User: The target is a bacterial YcgN family cysteine cluster protein.

Target sequence: MDKYFWEIKSLHEMTETEWESLCDGCSMCCLEKIEYEDTGEVLYTCVACMHLDITDCSCKEYKNRFISTNCKKITAENILDMKWLPDTCAYKTIAEGRSLEWWHPLISGDKNTIHDAGISISNIAISGKYIHPDDLESYVIQVN

Starting nanobody, numbered sequentially like the target: EVQLVESGGGLVQAGGSLRLSCVASGITRGIALMAWYRQPPGNERDWVATILLNNPKYADSVKGRFTVSRDNAKNTLYLQMNSLEPEDTATYYCWDFFRAIWGQGTLVTVSS

Predicted complex (target, then binder):
């Protein structure tokens, strides 16, 4: 009956509020990464950004994350070029024309569904708050 | 292309055990973040367990009875199911978080 805004709008037609609401809170992009400049290879770790609360996957610096952290802004213009993003990322899902999954807050109406559905890194990742950057290689997860 | 194939389902009496496997093919670096889900007949798909490397988490309904594990050399995710109950009857699916792919599913039927 009623269509969702992401089904009728192109990515660039979305308001800032609509764009921000597409994030499902899985927080996989908040996992610290190691990028090798000579090969361009990006390896994920199981260590979450120090600003992420790993119990509820909320970012303590959300409003200032692009100013006070190394967080990368995901935009309609760059989403398809961010090859390192997991294919499960909701922004990538929409950009590639795939449907949002049942756990997504915009589908379920509840921000906690993604955590109860086991999709987020809540309570499974290691907080980066006390992990020295030089130690990150010890936490690499083996994915491409 | 990456594919996930579940196996090990079948008919089992309540109190029994089964071990499910999810074999990932087309992968060069192995599996790291995977999950098991199940869909009971006529119901929605429910989360069962997630594993990040060797760090698992479980739905409350299966804690203490189910164990998720992985064998990276075989690119295989396992679900050891013990003390099975009729409410565990479902089609079980594996999910790869980074690649956004589901397996085809394997049916588990637990008779009372």
């Amino acid at each position: 009956m009623d269509k969702y805004f992401w089904e009728i709008k192109s990515l660039h037609e979305m308001t800032e509020t609509e764009w921000e609401s597409l994030c499902d809170g899985c927080s996989m992009c908040c996992l610290e990464k190691i990028e090798y400049e000579d090969t361009g290879e990006v390896l994920y770790t199981c260590v979450a950004c120090m600003h992420l609360d790993i119990t509820d996957c909320s970012c303590k610096e959300y409003k200032n994350r692009f100013i006070s952290t190394n967080c990368k802004k995901i935009t309609a213009e760059n989403i398809l070029d961010m090859k390192w993003l997991p294919d499960t990322c909701a922004y990538k899902t929409i950009a590639e024309g795939r449907s949002l999954e049942w756990w997504h807050p915009l589908i379920s109406g509840d921000k906690n569904t993604i955590h109860d559905a086991g999709i987020s890194i809540s309570n499974i990742a290691i907080s980066g708050k006390y992990i020295h950057p030089d130690d990150l290689e010890s936490y690499v997860i083996q994915v491409n | 292309e990456v594919q996930l194939v579940e196996s090990g389902g079948g008919l089992v009496q309540a109190g029994g055990s089964l071990r499910l496997s999810c074999v990932a093919s087309g992968i060069t670096r192995g599996i790291a973040l995977m999950a098991w889900y199940r869909q009971p007949p006529g119901n929605e798909r429910d989360w069962v367990a997630t594993i990040l490397l060797n760090n698992p988490k479980y739905a409350d309904s299966v804690k203490g009875r189910f164990t998720v594990s992985r064998d990276n050399a075989k690119n295989t995710l396992y679900l050891q199911m013990n003390s099975l109950e009729p409410e565990d009857t479902a089609t079980y699916y594996c999910w790869d978080f980074f690649r956004a792919i589901w397996g085809q599913g394997t049916l588990v039927t637990v008779s009372s």

Reply: Every structure and binding effect discussed here is a computed estimate, and none has been measured.

User: For the first round, does T28D make the nanobody bind the target better?

Reply: No, predicted binding drops sharply. T28, in the binder's CDR1, hydrogen bonds to N144, the target's last residue. With aspartate there, no reliable bound arrangement emerges. Losing that bond or adding a negative charge near the target's C-terminus could be responsible.

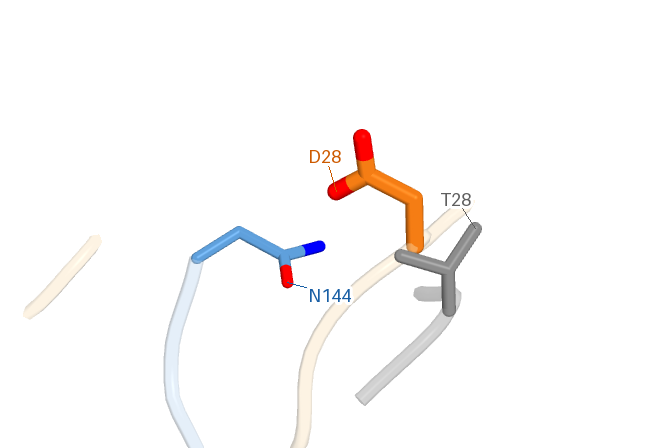
T28D is overlaid on the earlier pose near target N144, with the old side chain gray, the new one orange and the target's residues blue. These views use one predicted model apiece and draw its polar contacts as dashes; only those that persist from model to model count as bonds in the text.

User: Would swapping the current lead for the R99Y variant improve our hit?

Reply: No, it is a large predicted setback. R99, in CDR3, only grazes target D87 and N144, yet the tyrosine variant cannot be placed with confidence. Such light contacts do not explain the loss, though a positive charge may help near the acidic D87.

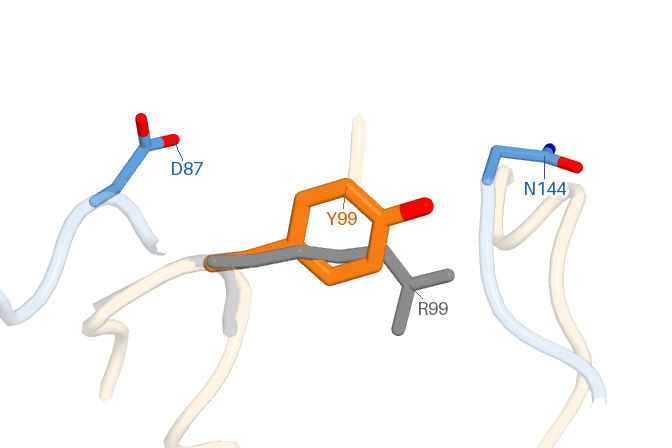
R99Y is overlaid on the earlier pose beside target D87 and N144.

User: Is the R29L variant worth pursuing for binding?

Reply: No, it is expected to bind much worse. R29, in CDR1, forms a salt bridge with target E41 and rests against Q142. Leucine can offer neither charge nor side-chain hydrogen bonds, which may be why its binding mode is uncertain.

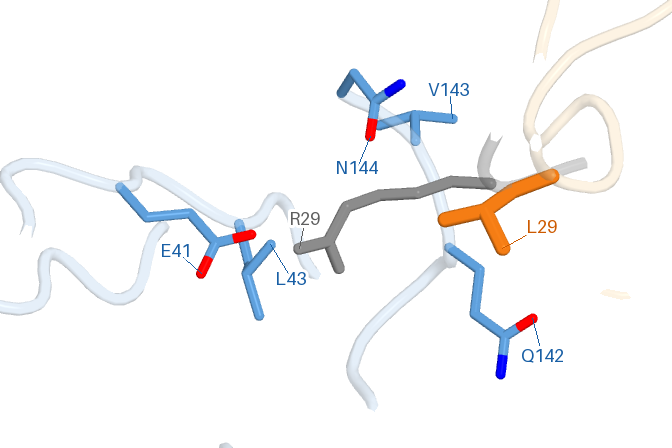
R29L is overlaid on the earlier pose with target E41, L43, Q142, V143 and N144.

User: Does the A100L variant still hold onto the target as well as before?

Reply: No, its predicted hold is far weaker. A100, in CDR3, sits against target D87 and T88, while the leucine variant finds no dependable fit. This polar stretch of loop probably has room for a methyl group but little for a branched hydrocarbon.

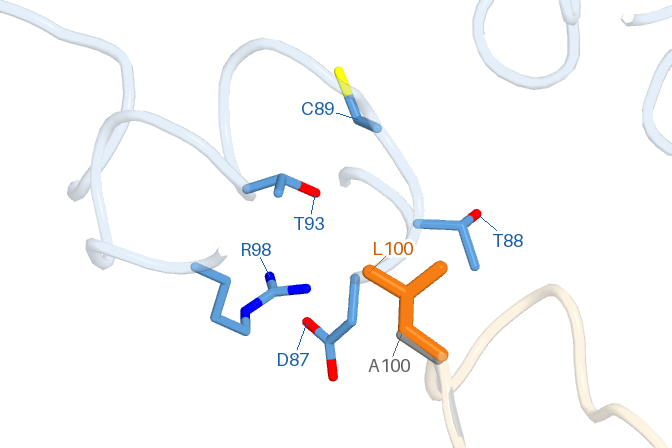
A100L is overlaid on the earlier pose with target D87, T88, C89, T93 and R98.

User: Comment on whether N55F favours or disfavours binding.

Reply: It strongly disfavours predicted binding. N55, in CDR2, lies against target I124 and hydrogen bonds to its backbone. Phenylalanine might seem a good partner for isoleucine, but it cannot make that bond, and the modelled complex becomes unreliable. The starting design remains the current lead.

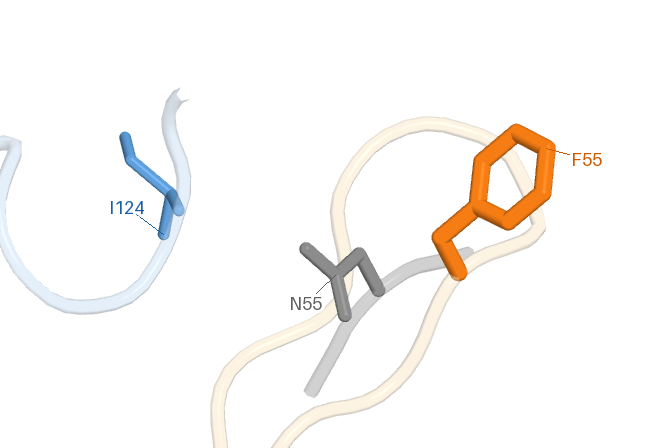
N55F is shown beside target I124.

User: Do T28D, L53G and P56A together make the nanobody bind better?

Reply: Yes, predicted binding goes up, and this becomes the current lead. D28 only brushes target N144, giving up the threonine's hydrogen bond. In CDR2, G53 keeps just a trace of the leucine's contact with target I141, and A56 lightly meets I124, where proline had no consistent contact. Elsewhere, binder L52 gains target A125, and binder F98 trades I141 for Q142.

Removing a bulky side chain and a rigid proline may let CDR2 settle differently, but this round cannot credit any single substitution. T28D was harmful alone, so its effect evidently depends on its surroundings or is outweighed here.

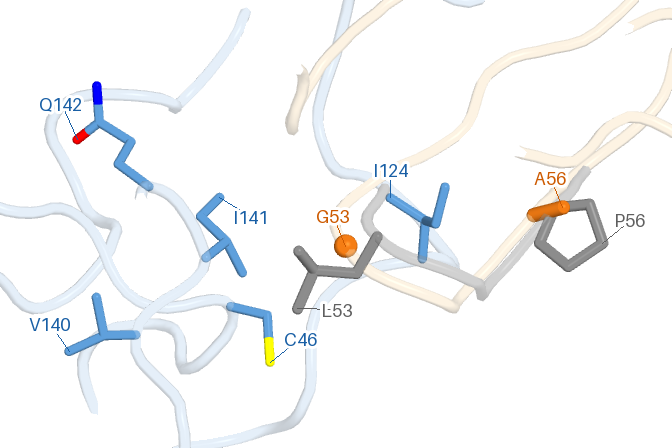
L53G and P56A are shown with target C46, I124, V140, I141 and Q142.

User: Would swapping the current lead for a variant with L52V, F98K and A100Q improve our hit?

Reply: No, the prediction is a major setback. Binder L52 nestles among target L31, C46, I124, A125 and I141. Binder F98 lies against Y44, P86 and Q142 and pairs its backbone with D87, while A100 meets D87 and T88. The variant has no trustworthy placement. Valine shortens a hydrophobic anchor, lysine replaces a ring with a charge, and glutamine enlarges a small residue, so any of them could be at fault.

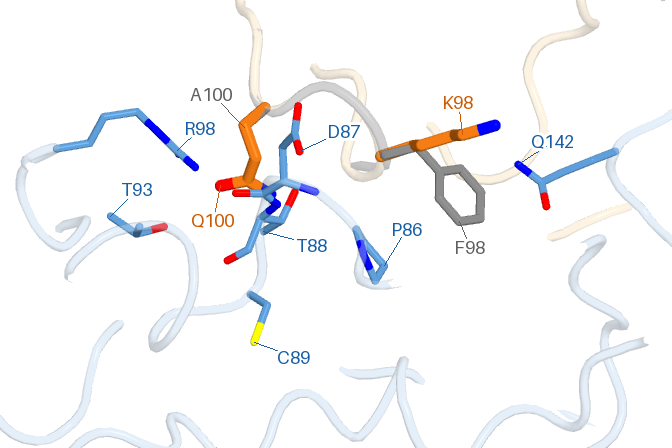
F98K and A100Q are overlaid on the earlier pose with target P86, D87, T88, C89, T93, R98 and Q142.

User: Is a variant with D28N, R29L and K57F worth pursuing?

Reply: No, it is predicted to bind far worse. Binder D28 hardly reaches target N144, but R29 pairs with E41 and contacts L43. K57, in CDR2, runs along target G118 and I124 and hydrogen bonds to the backbone of S120 and S122, and to the S122 side chain. The variant's position on the target is unresolved. Phenylalanine cannot supply the lysine's bonds, but R29L was already damaging alone, so the blame cannot be apportioned.

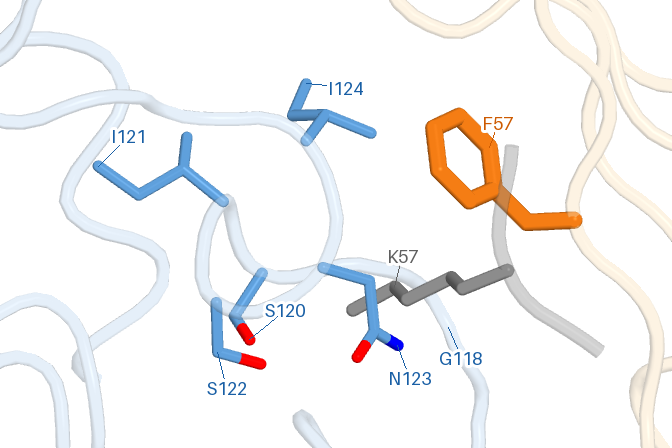
K57F is shown with target G118, S120, I121, S122, N123 and I124.

User: Does the L33F variant still hold onto the target as well as before?

Reply: Yes, and it is predicted to hold even better, so it becomes the current lead. L33, in CDR1, touches target M28. Phenylalanine keeps that contact and also reaches I121, suggesting that the larger ring fills spare hydrophobic space. Binder F98 regains target I141, while binder K57 loses its bond to the S122 side chain.

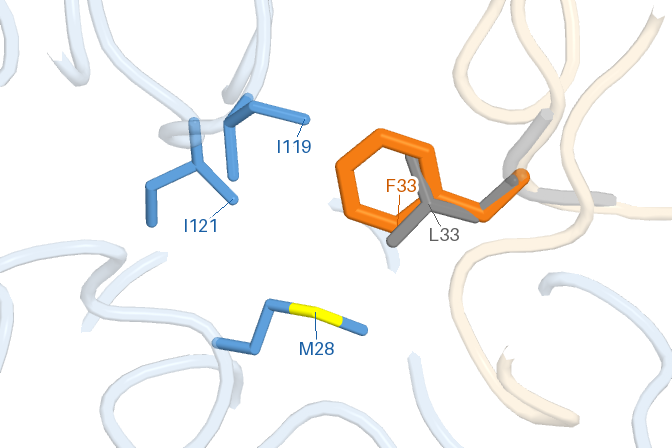
L33F is shown with target M28, I119 and I121.

User: Comment on whether F97Y favours or disfavours binding.

Reply: It heavily disfavours binding in the prediction. F97, in CDR3, presses against target M28 and I119, and its backbone hydrogen bonds to T88. Tyrosine keeps the I119 and T88 interactions and adds a hydrogen bond to the backbone of target G118. However, it loses M28, and binder F98 loses I141. Accommodating the hydroxyl may shift the ring and its neighbour, costing more than the new bond returns.

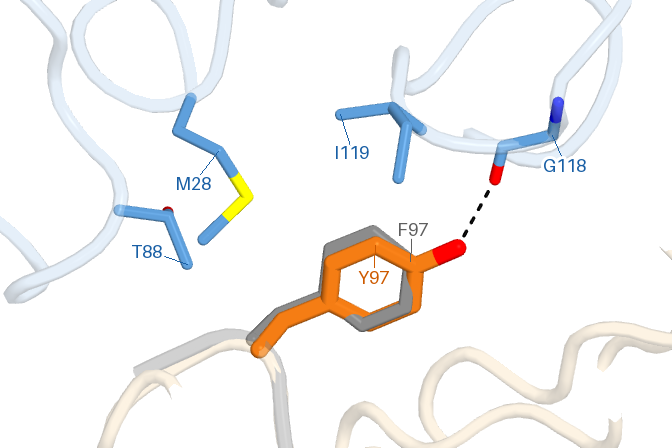
F97Y is shown with target M28, T88, G118 and I119.

User: Does R29I make the nanobody bind better?

Reply: No, computed binding is much worse. The arginine's salt bridge to target E41 and its contact with Q142 vanish, and isoleucine makes no lasting contact in their place. Together with R29L, this suggests that the position needs a long, polar side chain.

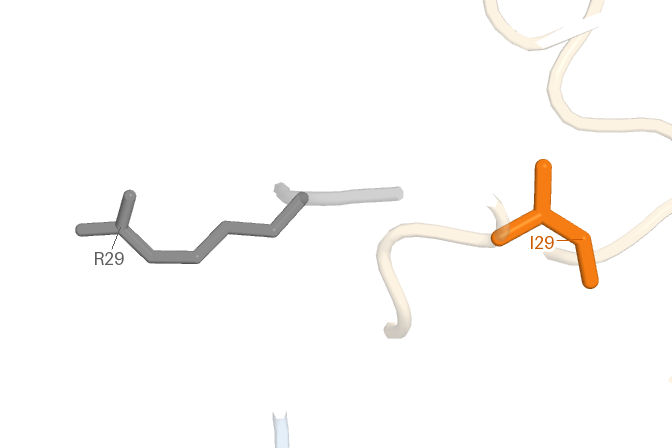
R29I is shown with the old binder overlaid on the new pose, and no target residue is close enough to be drawn.

User: Would swapping the current lead for the A56L variant improve our hit?

Reply: No, it is a lateral change in predicted binding, so A56 stays. Leucine only skims target I124, as alanine does. Nearby, binder K57 gains N123 but loses G118 and its bond to the S120 backbone, and binder T50 loses its bond to the G118 backbone. The extra bulk seems to rearrange CDR2's contacts without a net benefit.

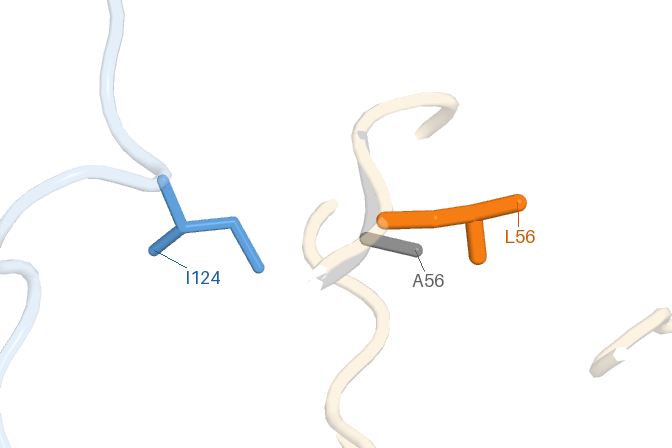
A56L is shown beside target I124.

User: Is the F97H variant worth pursuing for binding?

Reply: Yes, it is predicted to bind better and becomes the current lead. Histidine preserves the phenylalanine's contacts with target M28 and I119 and its backbone bond to T88, and adds a hydrogen bond to the backbone of I119. Tyrosine also gains a bond here, but at the expense of M28. The likely difference is that histidine carries its polar atoms within a compact ring, so it can bond without disturbing the packing.

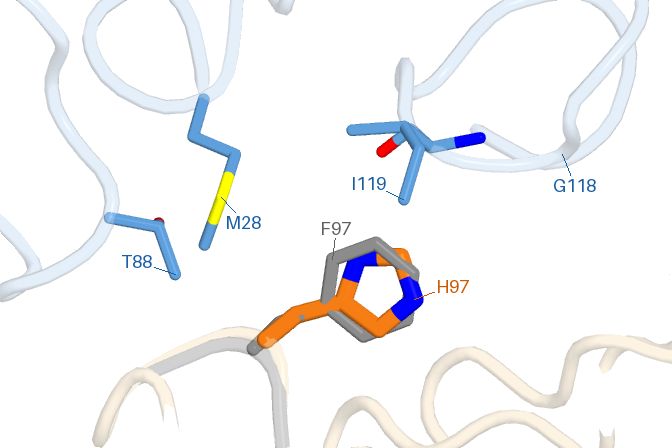
F97H is shown with target M28, T88, G118 and I119.

User: Does the G53L variant still hold onto the target as well as before?

Reply: No, it is expected to hold far less well. Binder G53 has only a faint contact with target I141, and restoring the original leucine leaves the docking uncertain. Leucine did fit against I141 in the starting design, so the altered binder may now depend on glycine's small size or backbone freedom. This supports a role for L53G in the earlier combined gain, without proving it.

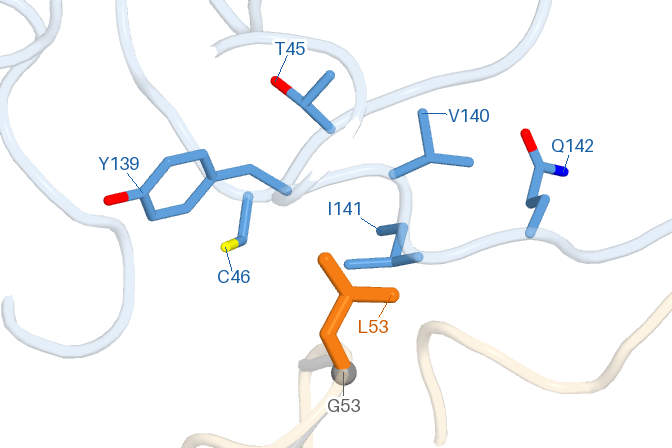
G53L is overlaid on the earlier pose with target T45, C46, Y139, V140, I141 and Q142.

User: Comment on whether F33I, G53V and H97F together favour or disfavour binding.

Reply: They strongly disfavour predicted binding. In the current lead, F33 contacts target M28 and I121, G53 just meets I141, and H97 sits against M28 and I119 with hydrogen bonds to T88 and I119. No convincing complex emerges for the variant. It removes the ring at 33, adds bulk at 53 and gives up the histidine's side-chain bond. Each is a plausible cost, but their shares cannot be separated.

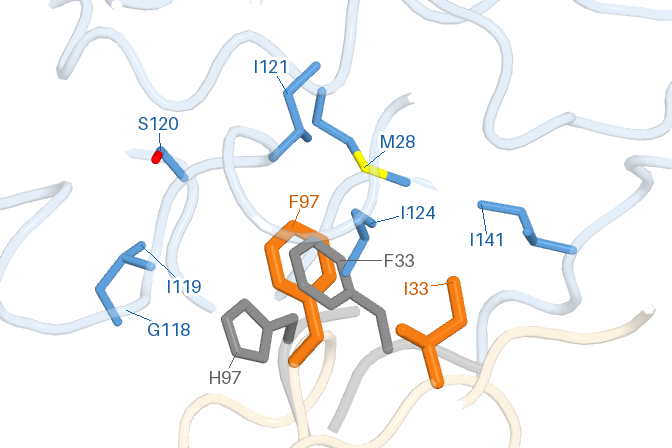
H97F and F33I are shown with target M28, G118, I119, S120, I121, I124 and I141.

User: Which design is best overall, and what does this target want from a binder?

Reply: The best carries T28D, L33F, L53G, P56A and F97H. Its predicted binding is far better than the starting design's, and its modelled interface is confident.

Final sequence: EVQLVESGGGLVQAGGSLRLSCVASGIDRGIAFMAWYRQPPGNERDWVATILGNNAKYADSVKGRFTVSRDNAKNTLYLQMNSLEPEDTATYYCWDHFRAIWGQGTLVTVSS

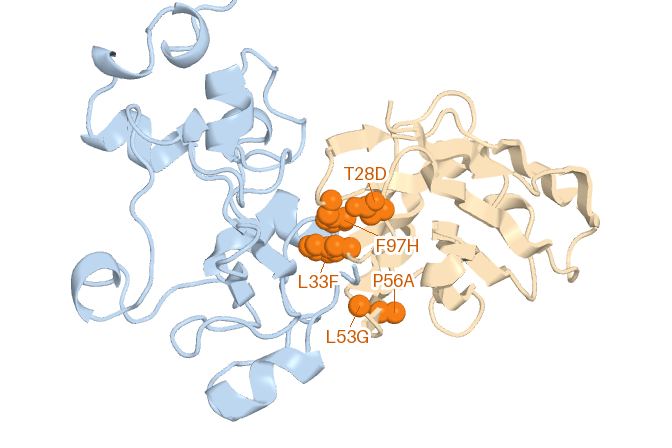
The whole final complex is shown with the target pale blue, the binder pale orange and the side chains that differ from the start as orange spheres.

The predictions favour rings around target M28: phenylalanine at binder 33, reaching I121, and histidine at 97, bonding to the I119 backbone. Binder F98 also meets M28, along with Y44, P86, I141 and Q142, and L52 covers C46, I124, A125 and I141. Both look like hydrophobic anchors, though neither is changed alone. The unchanged Y37, W47, W95 and W102 add contacts around target A117, G118, T88 and W103.

Around these, the predictions favour polar side chains that reach the target's backbone: T50 to G118, N55 to I124, and K57 to S120 and S122. Arginine is preferred at binder 29, which in the final model bonds to the N144 backbone instead of pairing with E41, and at 99, despite its light contacts. Small residues suit 100 and, in the improved design, 53, while 56 tolerates alanine or leucine.

The predictions argue against hydrophobic replacements at binder 29 and 55, added bulk at 53 and 100, tyrosine at 97 or 99, and aspartate at 28 without the accompanying CDR2 substitutions. Extra size or a new hydrogen bond appears to pay only where the existing packing survives.